# Fitting a nanobody to an acidic strand and helix

An exposed strand edge offers a binder backbone hydrogen bonds, but here it lies beside a helix, and together they present acidic side chains mixed with aromatic ones. The problem is to cover the greasy surface without stranding charged groups away from water. The target is a 3'-5' exoribonuclease Rv2179c-like domain-containing protein from Hyphomicrobiales, and the binder is a nanobody. All structures and binding outcomes here are computed predictions, not laboratory measurements.

Target: MRDLMIDIETLGSRPGSVILSIGAVTFDAETGQLGDEFYSAIDPETAVSIGLTTDVATMMWWMKQSEDARRAAFCGERHLAPVLIEFAEFVRSADASRVWAKPPSFDLVLLEAAFRACILPVPWHFRTHRDCRTIFDLTNTKQPDVGTAHNALDDAKGQALGVIAAYSTLGGNLPPQEQPNDGTRRTFVIPDGQYAVLDEDGRATGEVRPLPTPQEPSGGAT

Starting nanobody: QVQLVESGGGSVQAGGSLRLSCAASGSTISDYTLAWFRQAPGKGREGVAVISRSTKYADAVKGRFTISQDNAKNTLYLQMNSLKPEDTAMYYCAARRSDRGYIIGLNEKLYDYWGQGTQVTVSS

Backbone model:
Amino acid sequence: MRDLMIDIETLGSRPGSVILSIGAVTFDAETGQLGDEFYSAIDPETAVSIGLTTDVATMMWWMKQSEDARRAAFCGERHLAPVLIEFAEFVRSADASRVWAKPPSFDLVLLEAAFRACILPVPWHFRTHRDCRTIFDLTNTKQPDVGTAHNALDDAKGQALGVIAAYSTLGGNLPPQEQPNDGTRRTFVIPDGQYAVLDEDGRATGEVRPLPTPQEPSGGAT
Amino acid sequence: QVQLVESGGGSVQAGGSLRLSCAASGSTISDYTLAWFRQAPGKGREGVAVISRSTKYADAVKGRFTISQDNAKNTLYLQMNSLKPEDTAMYYCAARRSDRGYIIGLNEKLYDYWGQGTQVTVSS
């Protein structure tokens, strides 16, 4: 599988916040297959004991969530460091070229701070980061609901299905690299042989089209 | 250290059924995520089914194969129905410790312990 989706649940929004759970799924954005899954909840006291922090706004937000979501998030009994070691092993075994989150500046950055707090190496290279929010906005993709909202694994699976849908939209909506001359239309080519449609003022319409000679787009590994 | 021994392989005509067993010793299988893998001649080893808190199947075997375990007998099973010539392979039992978390996957790199395998041959 070329892609890895990661989602976390936390007691704060900043690097150094307590991680409550980690969910991850391997997938292939081009073939539409979901793969291997990881889930672990973490005892929040073990994260606090090494200096990770909580915030009140986030705790109050959890009070408003469903009982099922709270039970899954707060019943963790595992120590943070062993969970991070096992998660790093899962990430390395996936050998994904793209590591996705919604967004990486939250999930991946907070995880990197947790790895550093445990004196553990981060298991991915920063160049592998991919942003679900950017691709969903570009393709006007609505992420499907999966299982329990705010469950880290269910949310990761929903995000991966969203990215698969976004890739299908891009593959179906861009012309071939070599575009027939149609006169006045303004376009720009996205690296995977797709183009964004512009209005007469040169603004992106949010529509992406295949090149005029439709073909299945090649994989867009980075 | 868990030790795994497969049995129940053999030859069968297409459309037939077999049940594979994997006897575990040295540890309790309830402490492990358990899987079946297979390797056809000249091919890479591929995941067939995994059992943990839930089950996962390769697309090629969905609806035909059933993974199960009996913790009292310390044994993993693979019920294989509607067998096809493409199912001809050496079948391996695999295990990974699950007391550290929840993993469901068909990637062979996730598994630390392996049996020697049992041959399944499906003739046309």
């Amino acid at each position: 599988m070329r892609d890895l989706m990661i989602d976390i649940e936390t007691l704060g929004s900043r690097p150094g916040s307590v991680i409550l759970s980690i969910g991850a799924v391997t997938f292939d954005a081009e073939t539409g297959q979901l793969g291997d899954e990881f889930y672990s909840a973490i005892d929040p006291e073990t994260a606090v004991s090494i200096g990770l922090t909580t915030d009140v706004a986030t705790m109050m937000w959890w009070m408003k969530q469903s009982e099922d979501a709270r039970r899954a998030a707060f019943c963790g009994e595992r120590h943070l460091a062993p969970v991070l070691i096992e998660f790093a092993e899962f990430v390395r075994s996936a050998d994904a070229s793209r590591v996705w989150a919604k967004p990486p500046s939250f999930d991946l950055v907070l995880l990197e701070a947790a790895f550093r707090a445990c004196i553990l190496p981060v298991p991915w290279h920063f160049r592998t980061h991919r942003d679900c929010r950017t691709i969903f906005d570009l393709t006007n993709t609505k992420q499907p609901d999966v299982g329990t909202a705010h469950n880290a694994l269910d949310d990761a699976k929903g995000q991966a299905l969203g990215v698969i849908a976004a890739y299908s939209t891009l593959g179906g909506n861009l012309p071939p690299q070599e575009q027939p001359n149609d006169g006045t239309r303004r376009t720009f080519v996205i690296p995977d042989g797709q183009y964004a449609v512009l209005d007469e003022d040169g603004r992106a319409t949010g529509e992406v089209r295949p090149l005029p000679t439709p073909q299945e787009p090649s994989g867009g590994a980075t | 250290q868990v030790q795994l021994v497969e049995s129940g392989g053999g030859s069968v005509q297409a459309g037939g059924s077999l049940r594979l067993s994997c006897a575990a010793s040295g540890s309790t299988i309830s402490d492990y995520t358990l899987a079946w893998f297979r390797q056809a001649p000249g091919k890479g080893r591929e995941g067939v089914a995994v059992i943990s808190r839930s089950t996962k199947y390769a697309d090629a075997v969905k609806g035909r194969f059933t993974i199960s375990q009996d913790n009292a007998k310390n044994t993993l099973y693979l019920q294989m129905n509607s067998l096809k010539p493409e199912d001809t392979a050496m079948y391996y039992c695999a295990a990974r410790r699950s007391d550290r978390g929840y993993i469901i996957g068909l990637n062979e790199k996730l598994y630390d312990y392996w049996g020697q395998g049992t041959q399944v041959t499906v003739s046309s």

Numbering is sequential along each chain, with no antibody scheme. The binder's CDR3 loop does most of the work: Y102 and I104 pair their backbones with target Y39 and E37, while I103 and L110 rest against target F90 on the helix. Each variant makes one replacement in the template, the best design so far.

## I104H

Binder I104 makes a backbone hydrogen bond with target E37. I104H is expected to raise affinity for the target, and it becomes the template.

Histidine keeps that bond and also lies against E37, so a flat ring may cover the glutamate better than a branched chain. Other contacts shift too, with binder R100 taking over from R96 in a salt bridge to target E89.

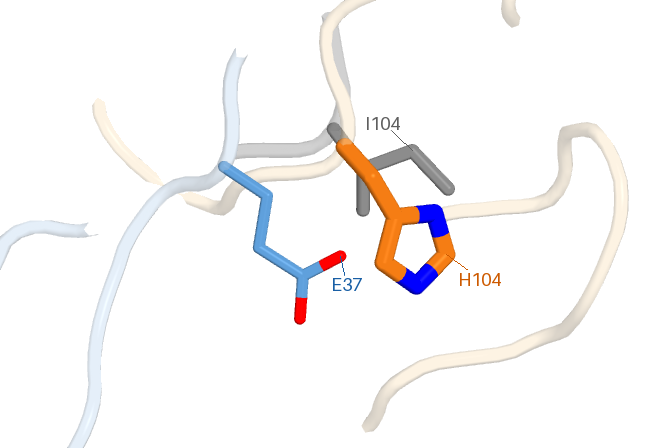
I104H beside target E37, with the old side chain in gray, the new one in orange and the target in blue. Only one of the repeated predictions is pictured each time, with dashes for its possible hydrogen bonds; only those that persist from model to model count as bonds in the text.

## L110N

Binder L110 sits against target D36 and F90. The complex bearing L110N is likely far looser than with the template, so leucine stays.

The model cannot place this variant reliably. A polar amide is probably a poor substitute for hydrocarbon against the F90 ring.

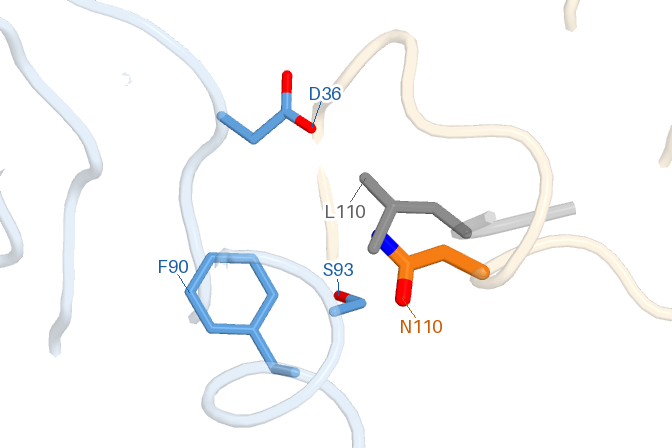
L110N with target D36, F90 and S93.

## R100A

Binder R100 leans on target E86 and forms a salt bridge with E89. With R100A, the predicted association seems to deteriorate, and the template keeps arginine.

Alanine's backbone hydrogen-bonds to target S40 and R78, and binder R96 regains E89. Apparently these do not make up for losing a long, positive side chain beside the acidic helix.

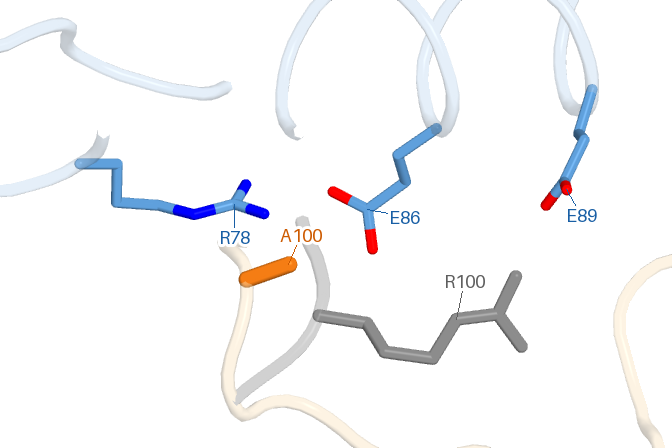
R100A with target R78, E86 and E89.

## R100D

The same arginine, in contact with target E86 and E89, now becomes aspartate. R100D is predicted to be a strongly affinity-reducing change and is dropped.

No dependable binding geometry emerges. The likely cause is repulsion, since the replacement points a negative charge toward the helix's glutamates.

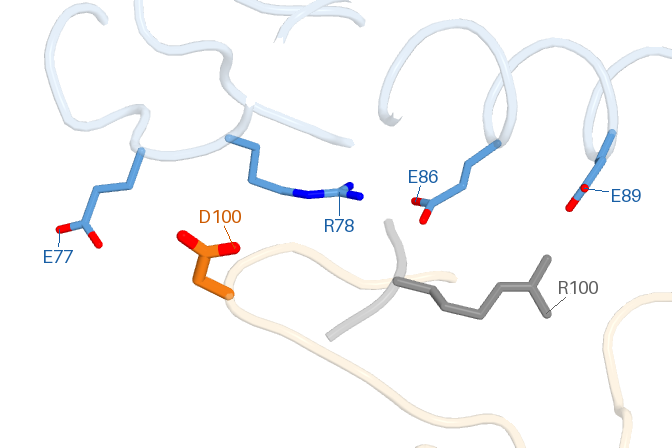
R100D laid onto the template's pose, with target E77, R78, E86 and E89.

## L110K

Lysine replaces binder L110, which touches target D36 and F90. Given L110K, the model would expect greatly diminished binding, so the template is unchanged.

Where this variant would sit is uncertain. Although acids lie nearby, the cost of tucking a charge against F90 probably outweighs any attraction to them.

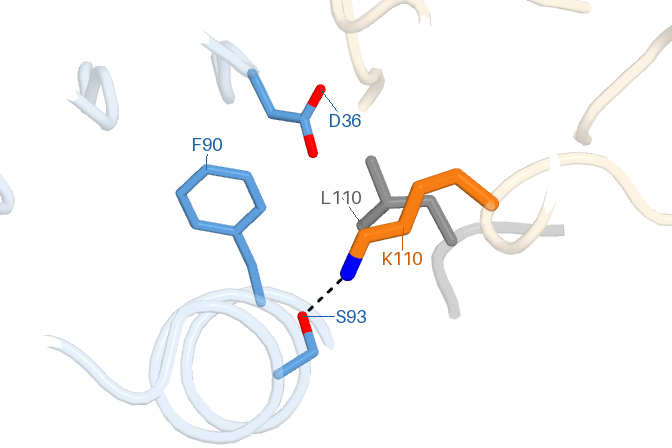
L110K with target D36, F90 and S93.

## H104G

Binder H104 meets target E37 with both backbone and ring. H104G is expected to lower affinity for the target, and histidine is retained.

Glycine preserves the backbone bond but has nothing to lay against E37, and binder R100 loses its contacts with target E86 and E89. The missing ring and a more flexible loop could both contribute.

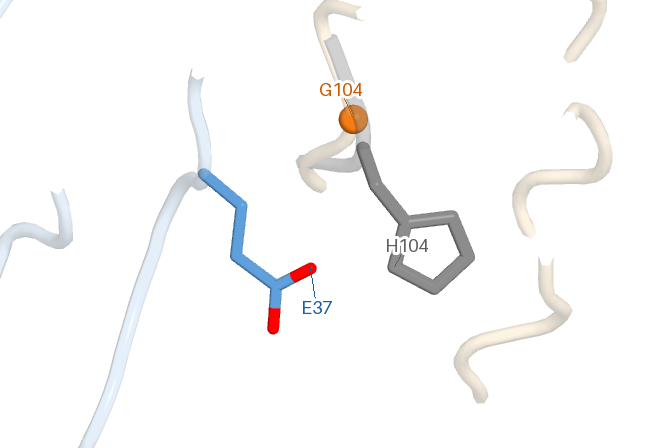
H104G with target E37.

## I103Y

In this template, binder I103 only grazes target E37, F38 and F90. The complex bearing I103Y is likely tighter, making I103Y/I104H the new template.

Tyrosine settles against F90, suggesting that its longer, aromatic side chain closes a gap. The surrounding charges also rearrange: binder K56 and R96 form salt bridges with target D36 and E86 respectively, while binder R100 lets go of E89.

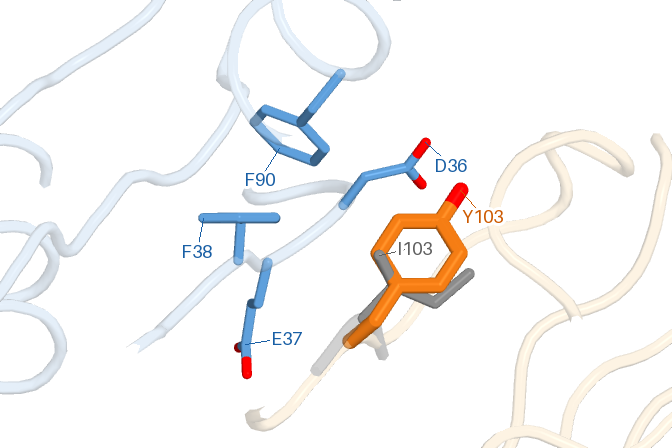
I103Y with target D36, E37, F38 and F90.

## R100A alongside Y103

Binder R100 now forms a salt bridge with target E86 and a backbone hydrogen bond with target R78, whose positive charge lies close to its own. With R100A, the modelled association again seems to deteriorate, so arginine remains.

Alanine keeps the backbone bond but gives up the salt bridge. Attraction to the acidic helix appears to be worth more than relief from the neighboring positive charge.

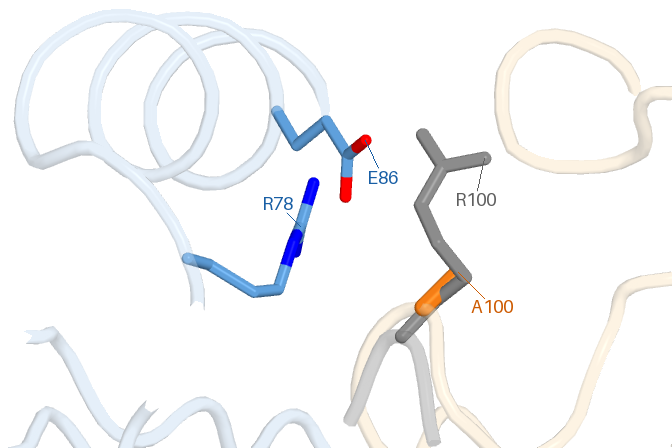
R100A with target R78 and E86.

## Y102V

Binder Y102 lies against target E37 and L153 while pairing its backbone with Y39. Y102V is computed to be a sharply affinity-reducing change and is not kept.

Valine holds only the backbone bond, and the links from binder R96 to target E86 and from binder R100 to target R78 disappear. Valine generally suits strands, but it seems too short to cover this surface.

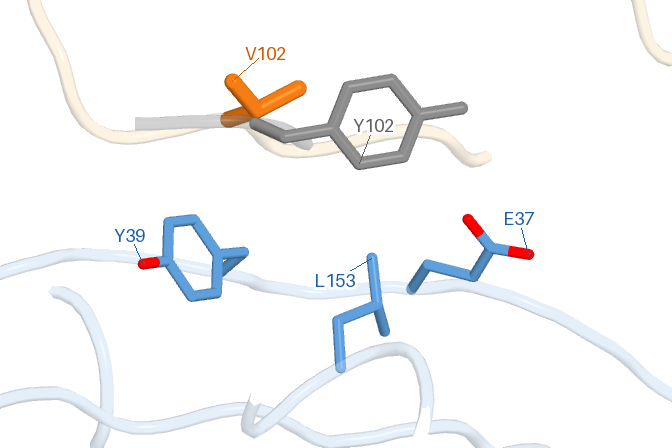
Y102V with target E37, Y39 and L153.

## Y102N

Asparagine takes the place of the same tyrosine, whose ring spans target E37 and L153. Given Y102N, the model would expect much weaker binding, and tyrosine stays.

Asparagine keeps the backbone pairing and nestles against target Y39, but loses the contacts with E37 and L153. Together with valine, it suggests that strand pairing needs support from a large side chain here.

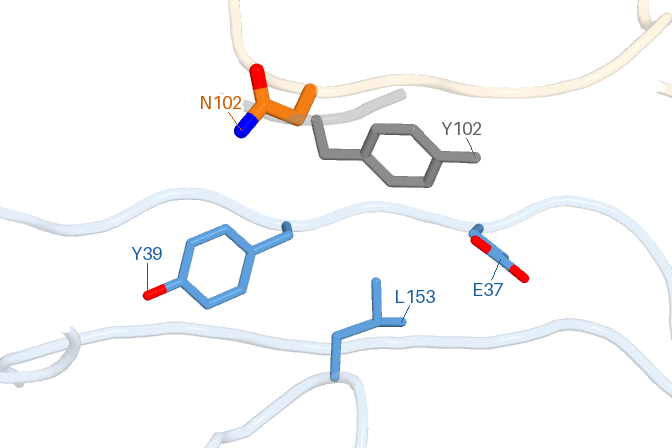
Y102N with target E37, Y39 and L153.

## L110F

Binder L110 now rests on target E86, E89 and F90. L110F is expected to raise affinity for the target, and the template becomes I103Y/I104H/L110F.

Phenylalanine keeps those helix contacts and also reaches target F38 on the strand. A larger, wholly nonpolar side chain plausibly fills the space by F38 and F90 more completely.

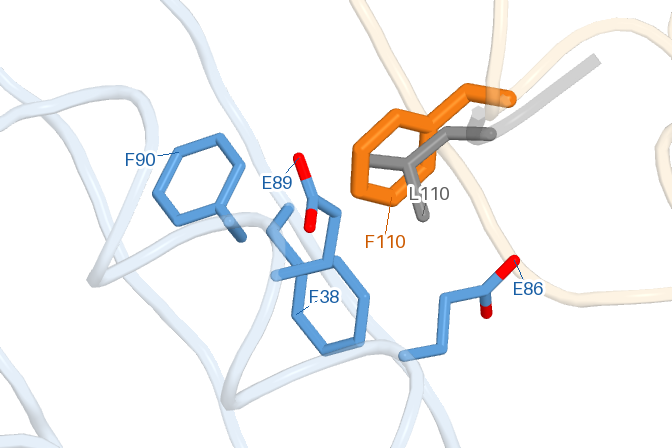
L110F with target F38, E86, E89 and F90.

## H104F

Binder H104 still pairs with the backbone of target E37 and lies against that residue. The complex bearing H104F is likely tighter than with the template, so phenylalanine is carried forward.

The contacts are unchanged and do not explain the gain. Perhaps a larger, less polar ring covers the same surface at a lower cost in shedding water.

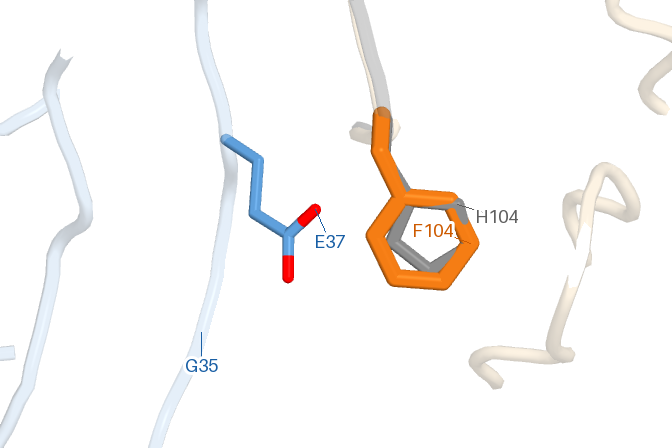
H104F with target G35 and E37.

## Y103F

Binder Y103 presses against target F90, and this replacement removes only its hydroxyl. With Y103F, the predicted association seems to weaken, and the template keeps tyrosine.

The ring still meets F90, but binder N107 loses a hydrogen bond to target E89. The hydroxyl may help position the loop, though it has no evident partner on the target.

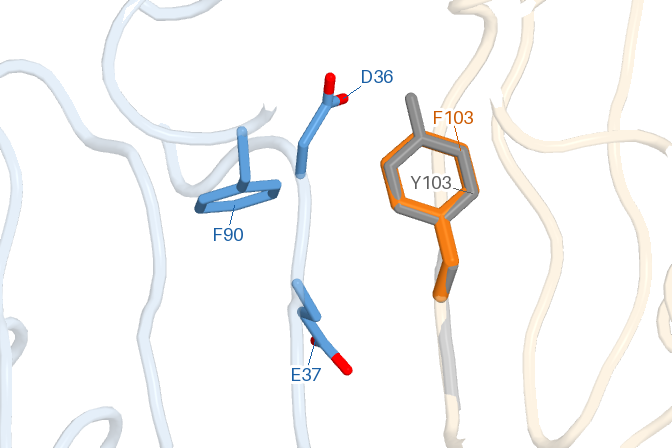
Y103F with target D36, E37 and F90.

## G105N

Binder G105 makes only glancing contact with target D36. G105N is predicted to be a severely affinity-reducing change, so glycine is kept.

The model finds no trustworthy arrangement for this complex. Glycine fits tight spaces and adopts backbone angles that most residues resist, and either property might matter here.

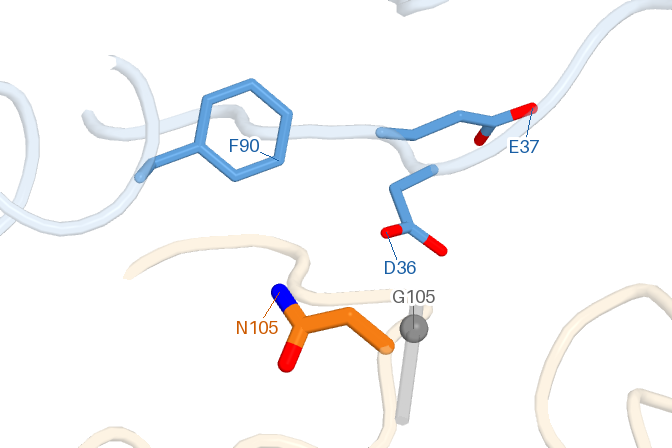
G105N with target D36, E37 and F90.

## F110Y

Binder F110 contacts target F38, E86, E89 and F90, and tyrosine adds a hydroxyl to its tip. Given F110Y, the model would expect greatly diminished binding, and phenylalanine stays.

Tyrosine hydrogen-bonds to the backbone of target E86 and F90 but no longer fits against F38 and F90. Binder N107 also loses its bond to E89. As with asparagine and lysine, a polar group seems unwelcome here, even when it finds partners.

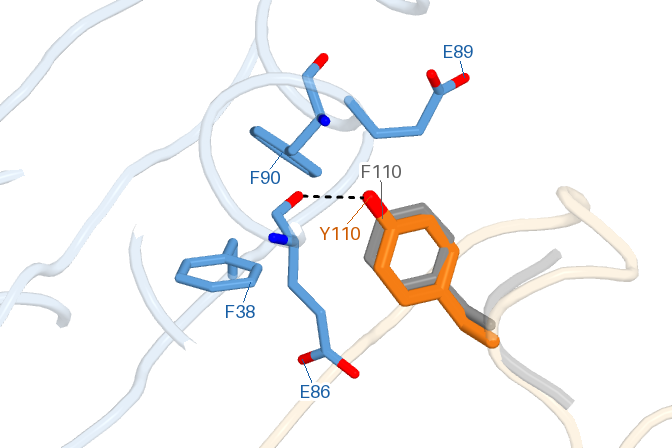
F110Y with target F38, E86, E89 and F90.

## I103Y/I104F/L110F

The best design overall carries I103Y/I104F/L110F, with position 104 reached by way of histidine. It is predicted to bind far better than the starting nanobody, and its interface is modelled with confidence.

Final nanobody: QVQLVESGGGSVQAGGSLRLSCAASGSTISDYTLAWFRQAPGKGREGVAVISRSTKYADAVKGRFTISQDNAKNTLYLQMNSLKPEDTAMYYCAARRSDRGYYFGLNEKFYDYWGQGTQVTVSS

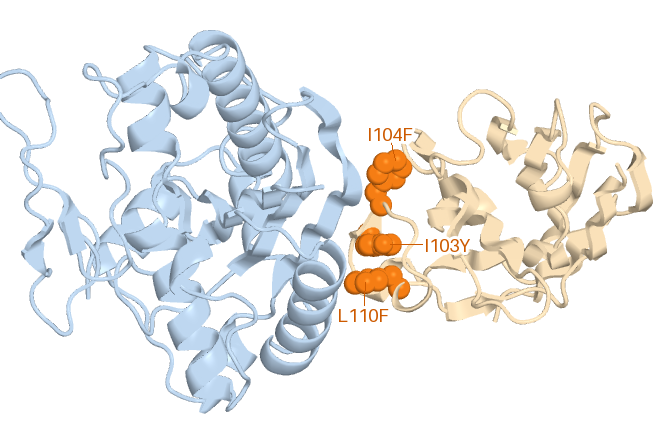
The whole final complex, with the target in pale blue, the binder in pale orange and the side chains of I103Y/I104F/L110F as orange spheres.

## What this target wants

The predictions favor a CDR3 that pairs its backbone with target E37 and Y39 and covers the adjoining surface with aromatic rings. Along the strand, they favor tyrosine at binder position 102, reaching target L153, and phenylalanine at 104, over E37. Toward the helix, they favor tyrosine at 103 against target F90 and phenylalanine at 110 against F38 and F90. The two rings are not interchangeable, since the hydroxyl is preferred at 103 and heavily penalized at 110.

Around this core, binder K56, R96 and K109 pair with target D36, E86 and E89, and arginine is the preferred residue of those tried at 100. The predictions argue against removing or reversing that charge, shrinking the rings at 102 or 104, or putting a polar group at 110. They also favor leaving glycine at 105, however little of the target it touches.